# Notes on a minibinder for CheD

The target is CheD from Vibrio caribbeanicus, possibly a single domain of it: MSKIYVPIGEYRVGNSKDVLHALLGSCVGVAILCAKKDVYGLAHCLLPSAECGQSSGDSRYVDRAIYALLDEMKLLAHEYKYANAVIAGGGNMTMPESTESNKLIGDANVREAEACLNKLGIHISHKDTLGMEGRKMIVYGLDNSCEIQMISRNSAS

The starting binder is: MSEEEIEEIEERVEKNEYEAEKLMQKLVAKMVRKKGKNYSLESLRKDMQELYEKMEKAAEKLGVSEENLLYLKAIAIVVASQQFIELQLQ

Backbone model:
Amino acid sequence: MSKIYVPIGEYRVGNSKDVLHALLGSCVGVAILCAKKDVYGLAHCLLPSAECGQSSGDSRYVDRAIYALLDEMKLLAHEYKYANAVIAGGGNMTMPESTESNKLIGDANVREAEACLNKLGIHISHKDTLGMEGRKMIVYGLDNSCEIQMISRNSAS
Amino acid sequence: MSEEEIEEIEERVEKNEYEAEKLMQKLVAKMVRKKGKNYSLESLRKDMQELYEKMEKAAEKLGVSEENLLYLKAIAIVVASQQFIELQLQ
Repeated sequence: MSKIYVPIGEYRVGNSKDVLHALLGSCVGVAILCAKKDVYGLAHCLLPSAECGQSSGDSRYVDRAIYALLDEMKLLAHEYKYANAVIAGGGNMTMPESTESNKLIGDANVREAEACLNKLGIHISHKDTLGMEGRKMIVYGLDNSCEIQMISRNSAS
Repeated sequence: MSEEEIEEIEERVEKNEYEAEKLMQKLVAKMVRKKGKNYSLESLRKDMQELYEKMEKAAEKLGVSEENLLYLKAIAIVVASQQFIELQLQ
């Protein structure tokens, strides 16, 4: 069993022998699982969408990373119905708790991920997003499953 | 982060956004890691507010576009959040 860490702004693809994982703060993690083709992907995205003229690294942006991930997984459009997606992350640790949703980059990342996957017709089977805590996202290729663990602050001192 | 480091990042973003992004990632990660495991969420939020204010001052001085300033702020936010949760796992 191979453990594959997905760094910020990158994505990785594996199969049933692999475990893909990422640590998520305000970034969004998008996992795409396709047991039918024995292929699994995880993208660790910083920014919601590429604006014209500003983007050179595609996997940093949610909208670009999802397409890159599907391409690396070798999923064709007619095969998207065999896959399911899991979305995690998008927390707020750096802005005041009262900050409105439209000013939070994590919220924007999550909204873009949902919008992109819905547009592509890829089923979103689970979401664990927003809030104020970090998360560990783990794709178990062997089990065709994705686990999301909250990284709790130690509040007892 | 020093005003000098912030100005360097913001000067670069007008020429090469990828280099500016990498430098921002490096310096923000260093800033947060230096605080250690006991770094509180409230302290992080205060430090980030100070960073945003310095970034805004530098952008006004250097003539950095609002679009590029928002881009750099987003990078700072996501990197600081990442490093903060890594400290919590130590």

All structures here are computed, and every statement about binding comes from a prediction, not a measurement.

1. The binder takes E to M at position 17, in helix 2. Computed binding is about level with that of the starting design, which remains the reference, meaning the best design so far. E17 only grazes target R60, and methionine finds no lasting partner, so little is given up. Elsewhere, binder V78 gains contact with target I105, and binder I85 trades target L23 for G25.

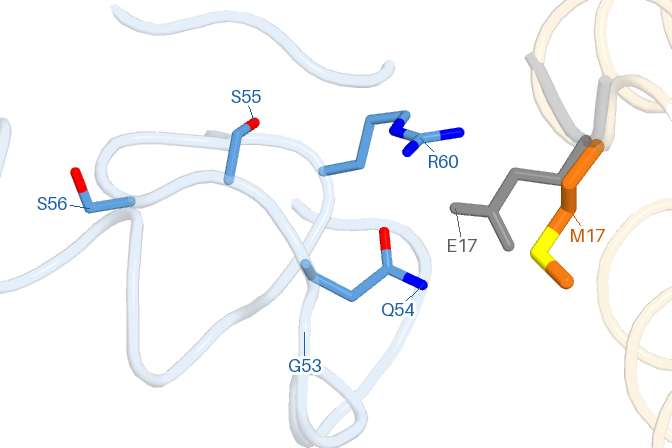
E to M at binder position 17 near target Q54 and R60, with the old side chain gray, the new one orange and target residues blue. The close-ups each come from a single predicted structure, whose polar contacts are dashed; the description keeps to bonds found in a majority of the models.

2. This variant combines E to K at position 42, in helix 3, with I to L at position 85, in helix 4. The modelled interaction is essentially unchanged, and neither replacement is kept. Position 42 has no stable target contact with either charge. Leucine at 85 meets the same target residues as isoleucine, L23, M93, G134 and I151, which suggests that this largely hydrophobic patch accepts both shapes.

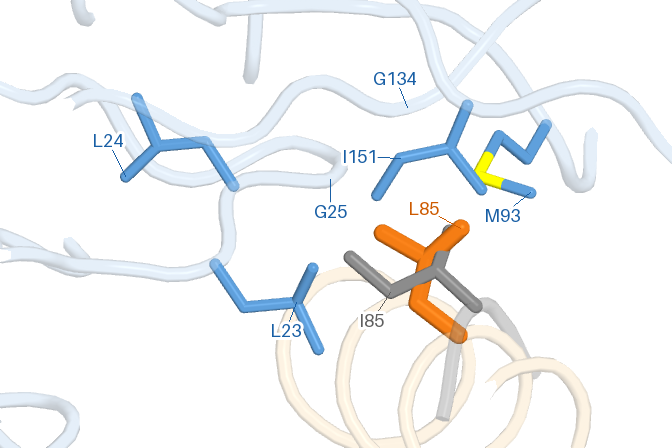
I to L at binder position 85, among target L23, M93, G134 and I151.

3. Helix 4 receives Y to I at position 71 and Q to E at position 82. The variant is predicted to bind more weakly, so the reference stands. Binder Y71 lies against target L47 and hydrogen-bonds to R60, whereas I71 holds neither here. Binder Q82 touches target L23 and hydrogen-bonds to its backbone, while E82, lacking the amide donor, rests against target I8. Either loss could account for the decline in this setting.

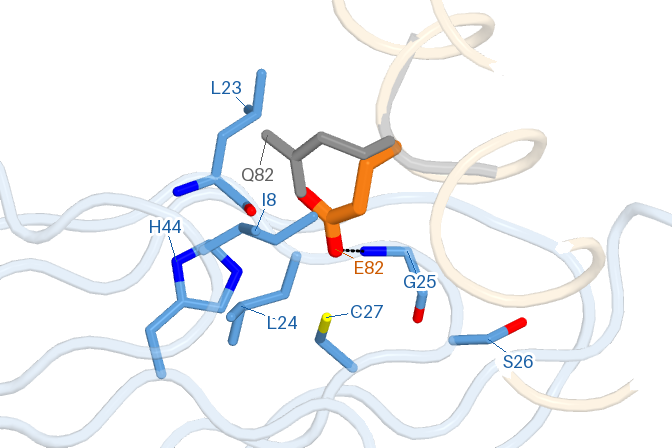
Q to E at binder position 82, with target I8, L23 and H44.

4. The replacements are E to V at position 17, L to A at position 41, R to L at position 45 and E to N at position 86. Computed binding drops sharply, with no reliable placement of the binder, and the set is dropped. In the reference, binder L41 contacts target M93, and binder R45 hydrogen-bonds to the target backbone at N92, M93 and M95. Alanine has less reach and a leucine side chain cannot form such bonds, so a loosened hold on this loop is plausible. Binder E17 and E86 make only marginal contacts, though their part cannot be separated.

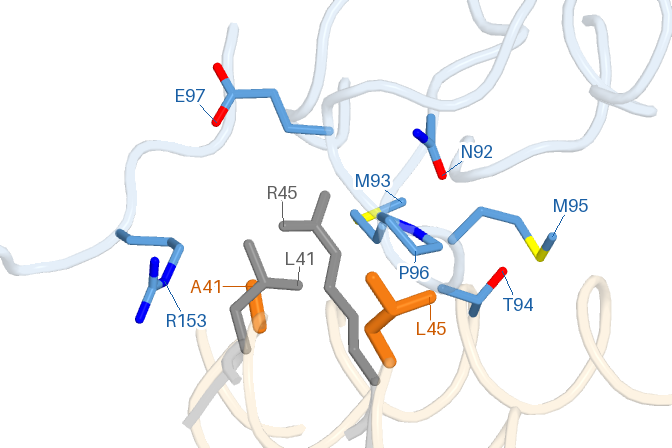
R to L at binder position 45 and L to A at position 41, overlaid on the reference pose beside target N92 to E97.

5. E to N at position 21, in helix 2, accompanies S to N at position 81, in helix 4. The modelled interaction gets much weaker, and the reference is unchanged. With no trustworthy arrangement for the variant, only the old contacts offer clues. Binder E21 forms a salt bridge with target R60, which a neutral amide cannot reproduce. Binder S81 sits against target G25 and hydrogen-bonds to S26, where asparagine may be too large.

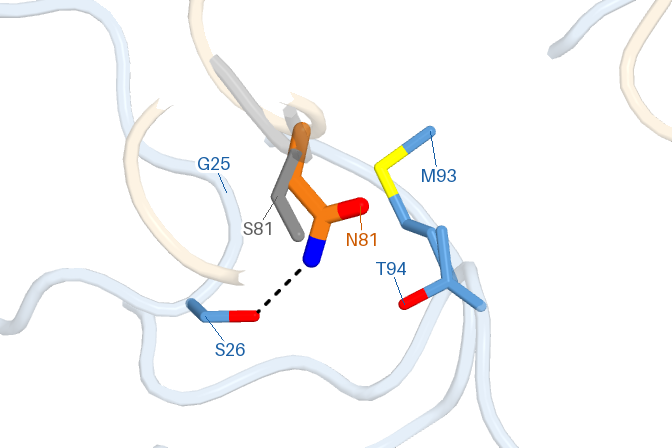
S to N at binder position 81, near target G25, S26, M93 and T94.

6. The variant carries I to T at position 77 and E to I at position 86, both in helix 4. Computed binding goes up, and this becomes the reference. Binder T77 keeps the contact with target I105 and adds T94, while position 86 stays peripheral, brushing target L23. Binder L44 and S81 now meet target M93, and binder Q49 hydrogen-bonds to the backbone of target T94, although binder I85 loses target L23. A closer fit to the target's M93–T94 loop may explain the gain, which cannot be assigned to either replacement alone.

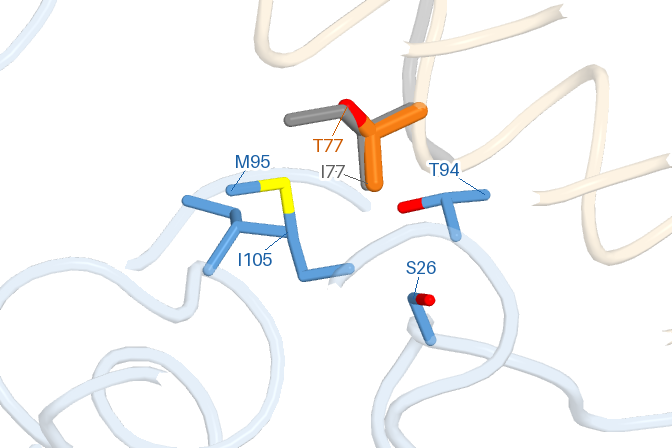
I to T at binder position 77, with target T94 and I105.

7. L to Q at position 41, in helix 3, is paired with I to L at position 85. The design is predicted to bind more tightly, and both replacements carry forward. Where L41 leans on target M93 and R153, glutamine hydrogen-bonds to the target backbone at M93 and M132. Binder L85 retains target M93, G134 and I151 and adds L23 and L24. Binder R45 meanwhile loses its backbone bonds to target N92 and M95. Leucine at 85 brings no evident benefit in variant 2, which hints that the glutamine matters, but the backgrounds differ.

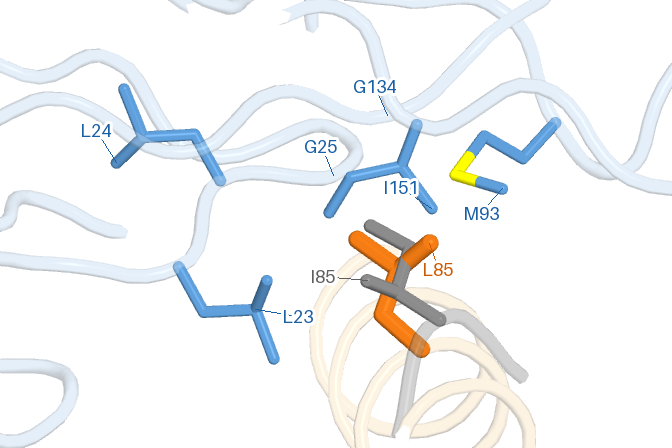
I to L at binder position 85, beside target L23, L24, M93 and I151.

8. Next come E to D at position 17 and Q to I at position 49, the latter in helix 3. Computed binding goes down, and neither is retained. Position 17 gives up only a faint contact with target Q54. Isoleucine at 49 touches target P96 but cannot keep glutamine's hydrogen bond to the T94 backbone. That loss need not be the cause, since isoleucine's branched shape or the accompanying aspartate could also matter.

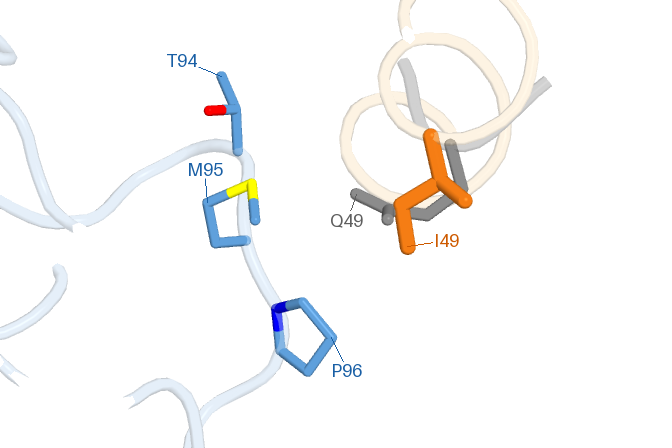
Q to I at binder position 49, alongside target T94, M95 and P96.

9. Helix 4 takes V to L at position 78 and Q to D at position 88. Predicted binding is far weaker, and the reference holds. The contacts do not explain this. Binder L78 meets target S26, C27, L46 and I105 just as valine does, and binder D88 gains a salt bridge with target R153, which also bonds to the binder backbone at K37 and Y39. Crowding by the larger leucine is one untested possibility.

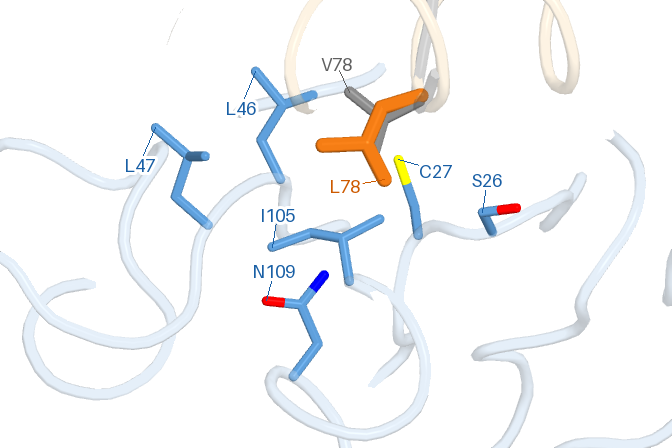
V to L at binder position 78, among target S26, C27, L46 and I105.

10. The sole replacement is L to Y at position 70, in helix 4. Computed binding hardly moves, so leucine stays. L70 has no persistent target contact, and tyrosine only skims target I105 and A108. The ring apparently lies too far toward the edge of the interface to bury useful surface.

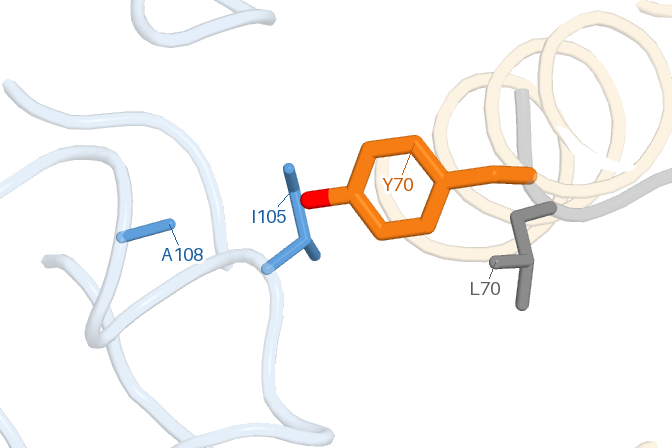
L to Y at binder position 70, near target I105 and A108.

11. E to K at position 42 now appears alone. The modelled interaction is about as strong as before, and the replacement is not adopted. In this reference, E42 hydrogen-bonds to S157 at the end of the target chain. Lysine loses that bond, while binder Q41 gains packing against target M93. A bond to a probably flexible terminus seems to be worth little.

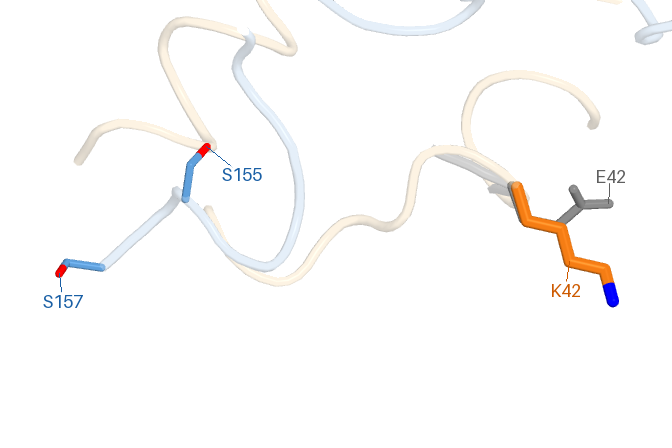
E to K at binder position 42, with target S155 and S157.

12. The binder takes S to Q at position 81. It is predicted to bind more weakly, and serine is kept. S81 fits against target G25 and M93 and hydrogen-bonds to S26. Glutamine spreads across target G25, S26, M93 and T94 and bonds to the M93 backbone instead. At the same time, binder Q41 loses its own bond to that backbone and binder V78 loses target S26. The longer side chain appears to make its contacts at its neighbours' expense.

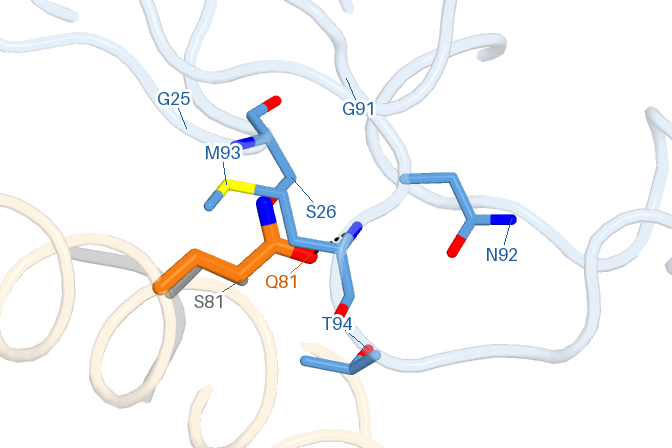
S to Q at binder position 81, with target G25, S26, M93 and T94.

13. S to G at position 40, in a binder loop, comes with Q to L at position 49. There is no appreciable change in computed binding, and the reference stays. Glycine loses a glancing contact with target A156. Leucine exchanges the backbone bond to target T94 for contact with P96, as isoleucine does in variant 8. That bond therefore looks dispensable, and the earlier decline may reflect the aspartate or isoleucine's lower preference for a helix.

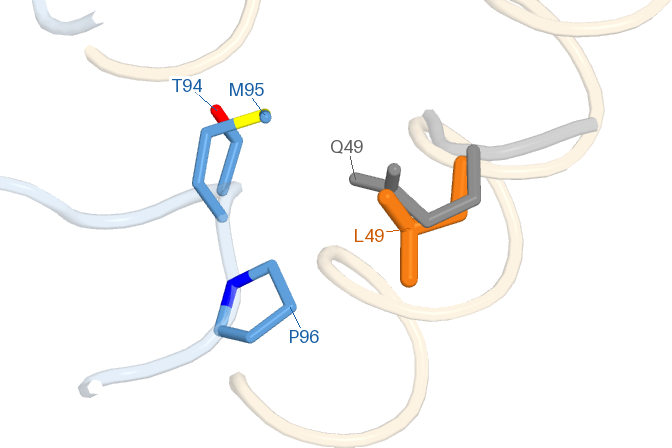
Q to L at binder position 49, beside target T94, M95 and P96.

14. This variant has I to V at position 75 and S to W at position 81, both in helix 4. Computed binding falls steeply, no dependable complex emerges, and both are discarded. Valine shortens a side chain that rests on target L47, while tryptophan puts a large ring where serine sits between target G25 and M93. Together with variants 5 and 12, this suggests little spare room at 81, although only the glutamine is tested alone.

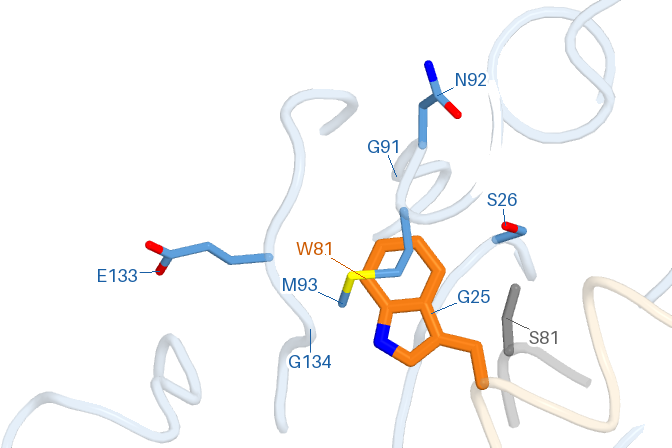
S to W at binder position 81, near target G25, S26, M93 and G134.

15. Helix 3 receives L to K at position 44 and Q to D at position 49. The modelled interaction gets weaker, leaving the reference in place. Lysine gives up leucine's packing against target T94 and scarcely reaches R153, and aspartate loses the bond to the T94 backbone. Binder Y52 also lets go of target T94 and M95, and binder Q41 loses its bond to target M132, though binder F84 gains target T94. These charges may be poor substitutes for the neutral side chains that cradle T94.

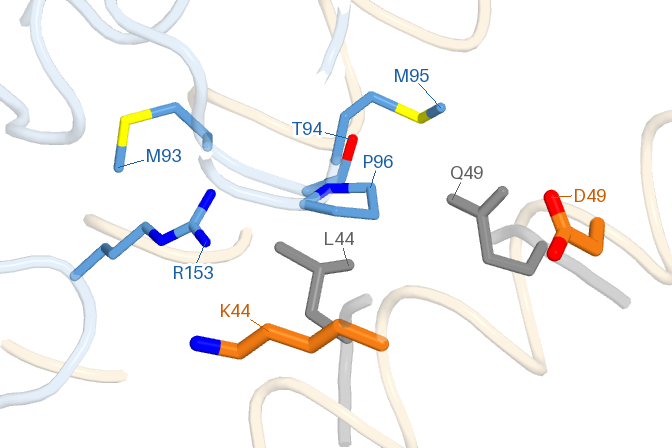
L to K at binder position 44 and Q to D at position 49, with target M93 to P96 and R153.

16. Helix 4 takes E to R at position 67, I to T at position 75, V to A at position 78 and Q to E at position 82. The modelled interaction gets stronger, and all four enter the reference. Arginine forms a salt bridge with target E51, where glutamate offered a like charge. Threonine leaves target L47 and just brushes L46, while alanine exchanges target S26, C27, L46 and I105 for I8. Binder E82 hydrogen-bonds to target Y5, replacing glutamine's bonds to target H44 and the L23 backbone. Binder E17 now pairs with target R60, and binder A74 moves from target I105 to L47. The helix seems to settle differently, which may be why E82 is accommodated here despite variant 3, but no single replacement can be credited.

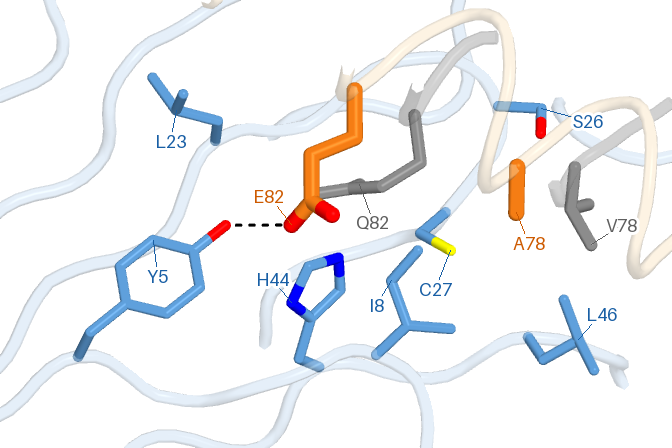
Q to E at binder position 82 and V to A at position 78, with target Y5, I8, L23, H44 and L46.

17. Y to I at position 71 is made on its own. Computed binding rises, making this the new reference. Isoleucine keeps the hydrophobic contact with target L47 and gives up tyrosine's packing and hydrogen bond with R60. Binder E21 now lies against target R60, and binder A78 reaches target L46, so removing the ring may let these neighbours fit more closely. In variant 3, I71 finds no stable partner, suggesting that its value depends on the surrounding sequence.

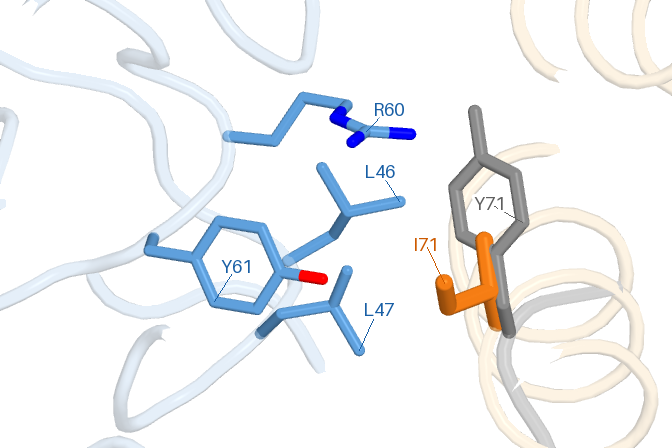
Y to I at binder position 71, near target L46, L47, R60 and Y61.

18. The replacements are E to I at position 17, L to P at position 44, Q to R at position 49 and A to L at position 74. The variant is predicted to bind far more weakly, cannot be placed with confidence, and is set aside. Isoleucine cannot keep the salt bridge with target R60, and proline probably distorts helix 3 where binder L44 and Q49 engage target T94. Leucine at 74 may also crowd target L47. Any of these could contribute.

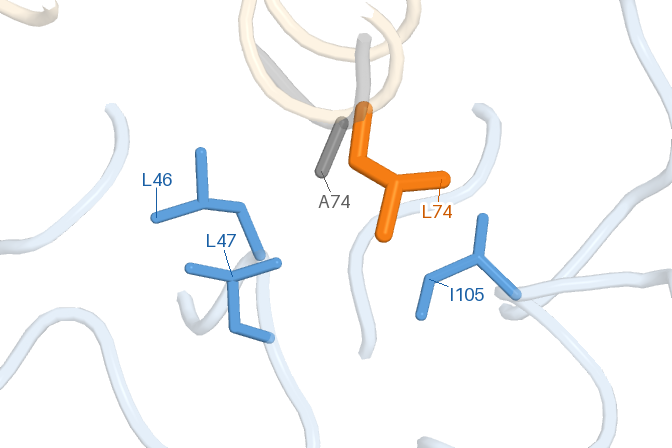
A to L at binder position 74, with target L46, L47 and I105.

The best design overall is variant 17, which accumulates the replacements of variants 6, 7, 16 and 17. Its interface is modelled with confidence, and it is predicted to bind far more tightly than the start.

Its sequence is: MSEEEIEEIEERVEKNEYEAEKLMQKLVAKMVRKKGKNYSQESLRKDMQELYEKMEKAAEKLGVSERNLLILKATATAVASEQFLILQLQ

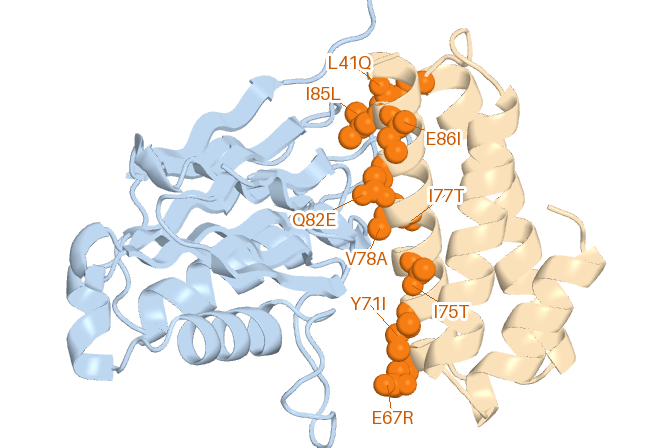
The whole final complex, with the target pale blue, the binder pale orange and side chains that differ from the start as orange spheres.

Against this target, the predictions favor a helix 3 that holds the target's M93–M95 loop with both packing and hydrogen bonds. Hydrophobic binder L44 and M48 surround target T94 together with R45 and Y52, while binder Q41 and the more replaceable Q49 offer amides to the target backbone. On helix 4 they favor aliphatic side chains at 85 and 89 against target L23 and I151 and, in the final setting, at 71 against target L47. Between these sit the binder's small A74, T77, A78 and S81, with E82 accepting a hydrogen bond from target Y5. Complementary charges complete the interface, with binder E17 and E21 facing target R60 and binder R67 facing target E51.

The predictions disfavor enlarging binder S81. Less certainly, because the evidence comes from combined replacements, they also disfavor leucine at 74 or 78, lysine or proline at 44, and removing E21 or R45. The replacements tried at binder positions 40, 42 and 70 make little difference, and added contacts alone do not assure tighter computed binding.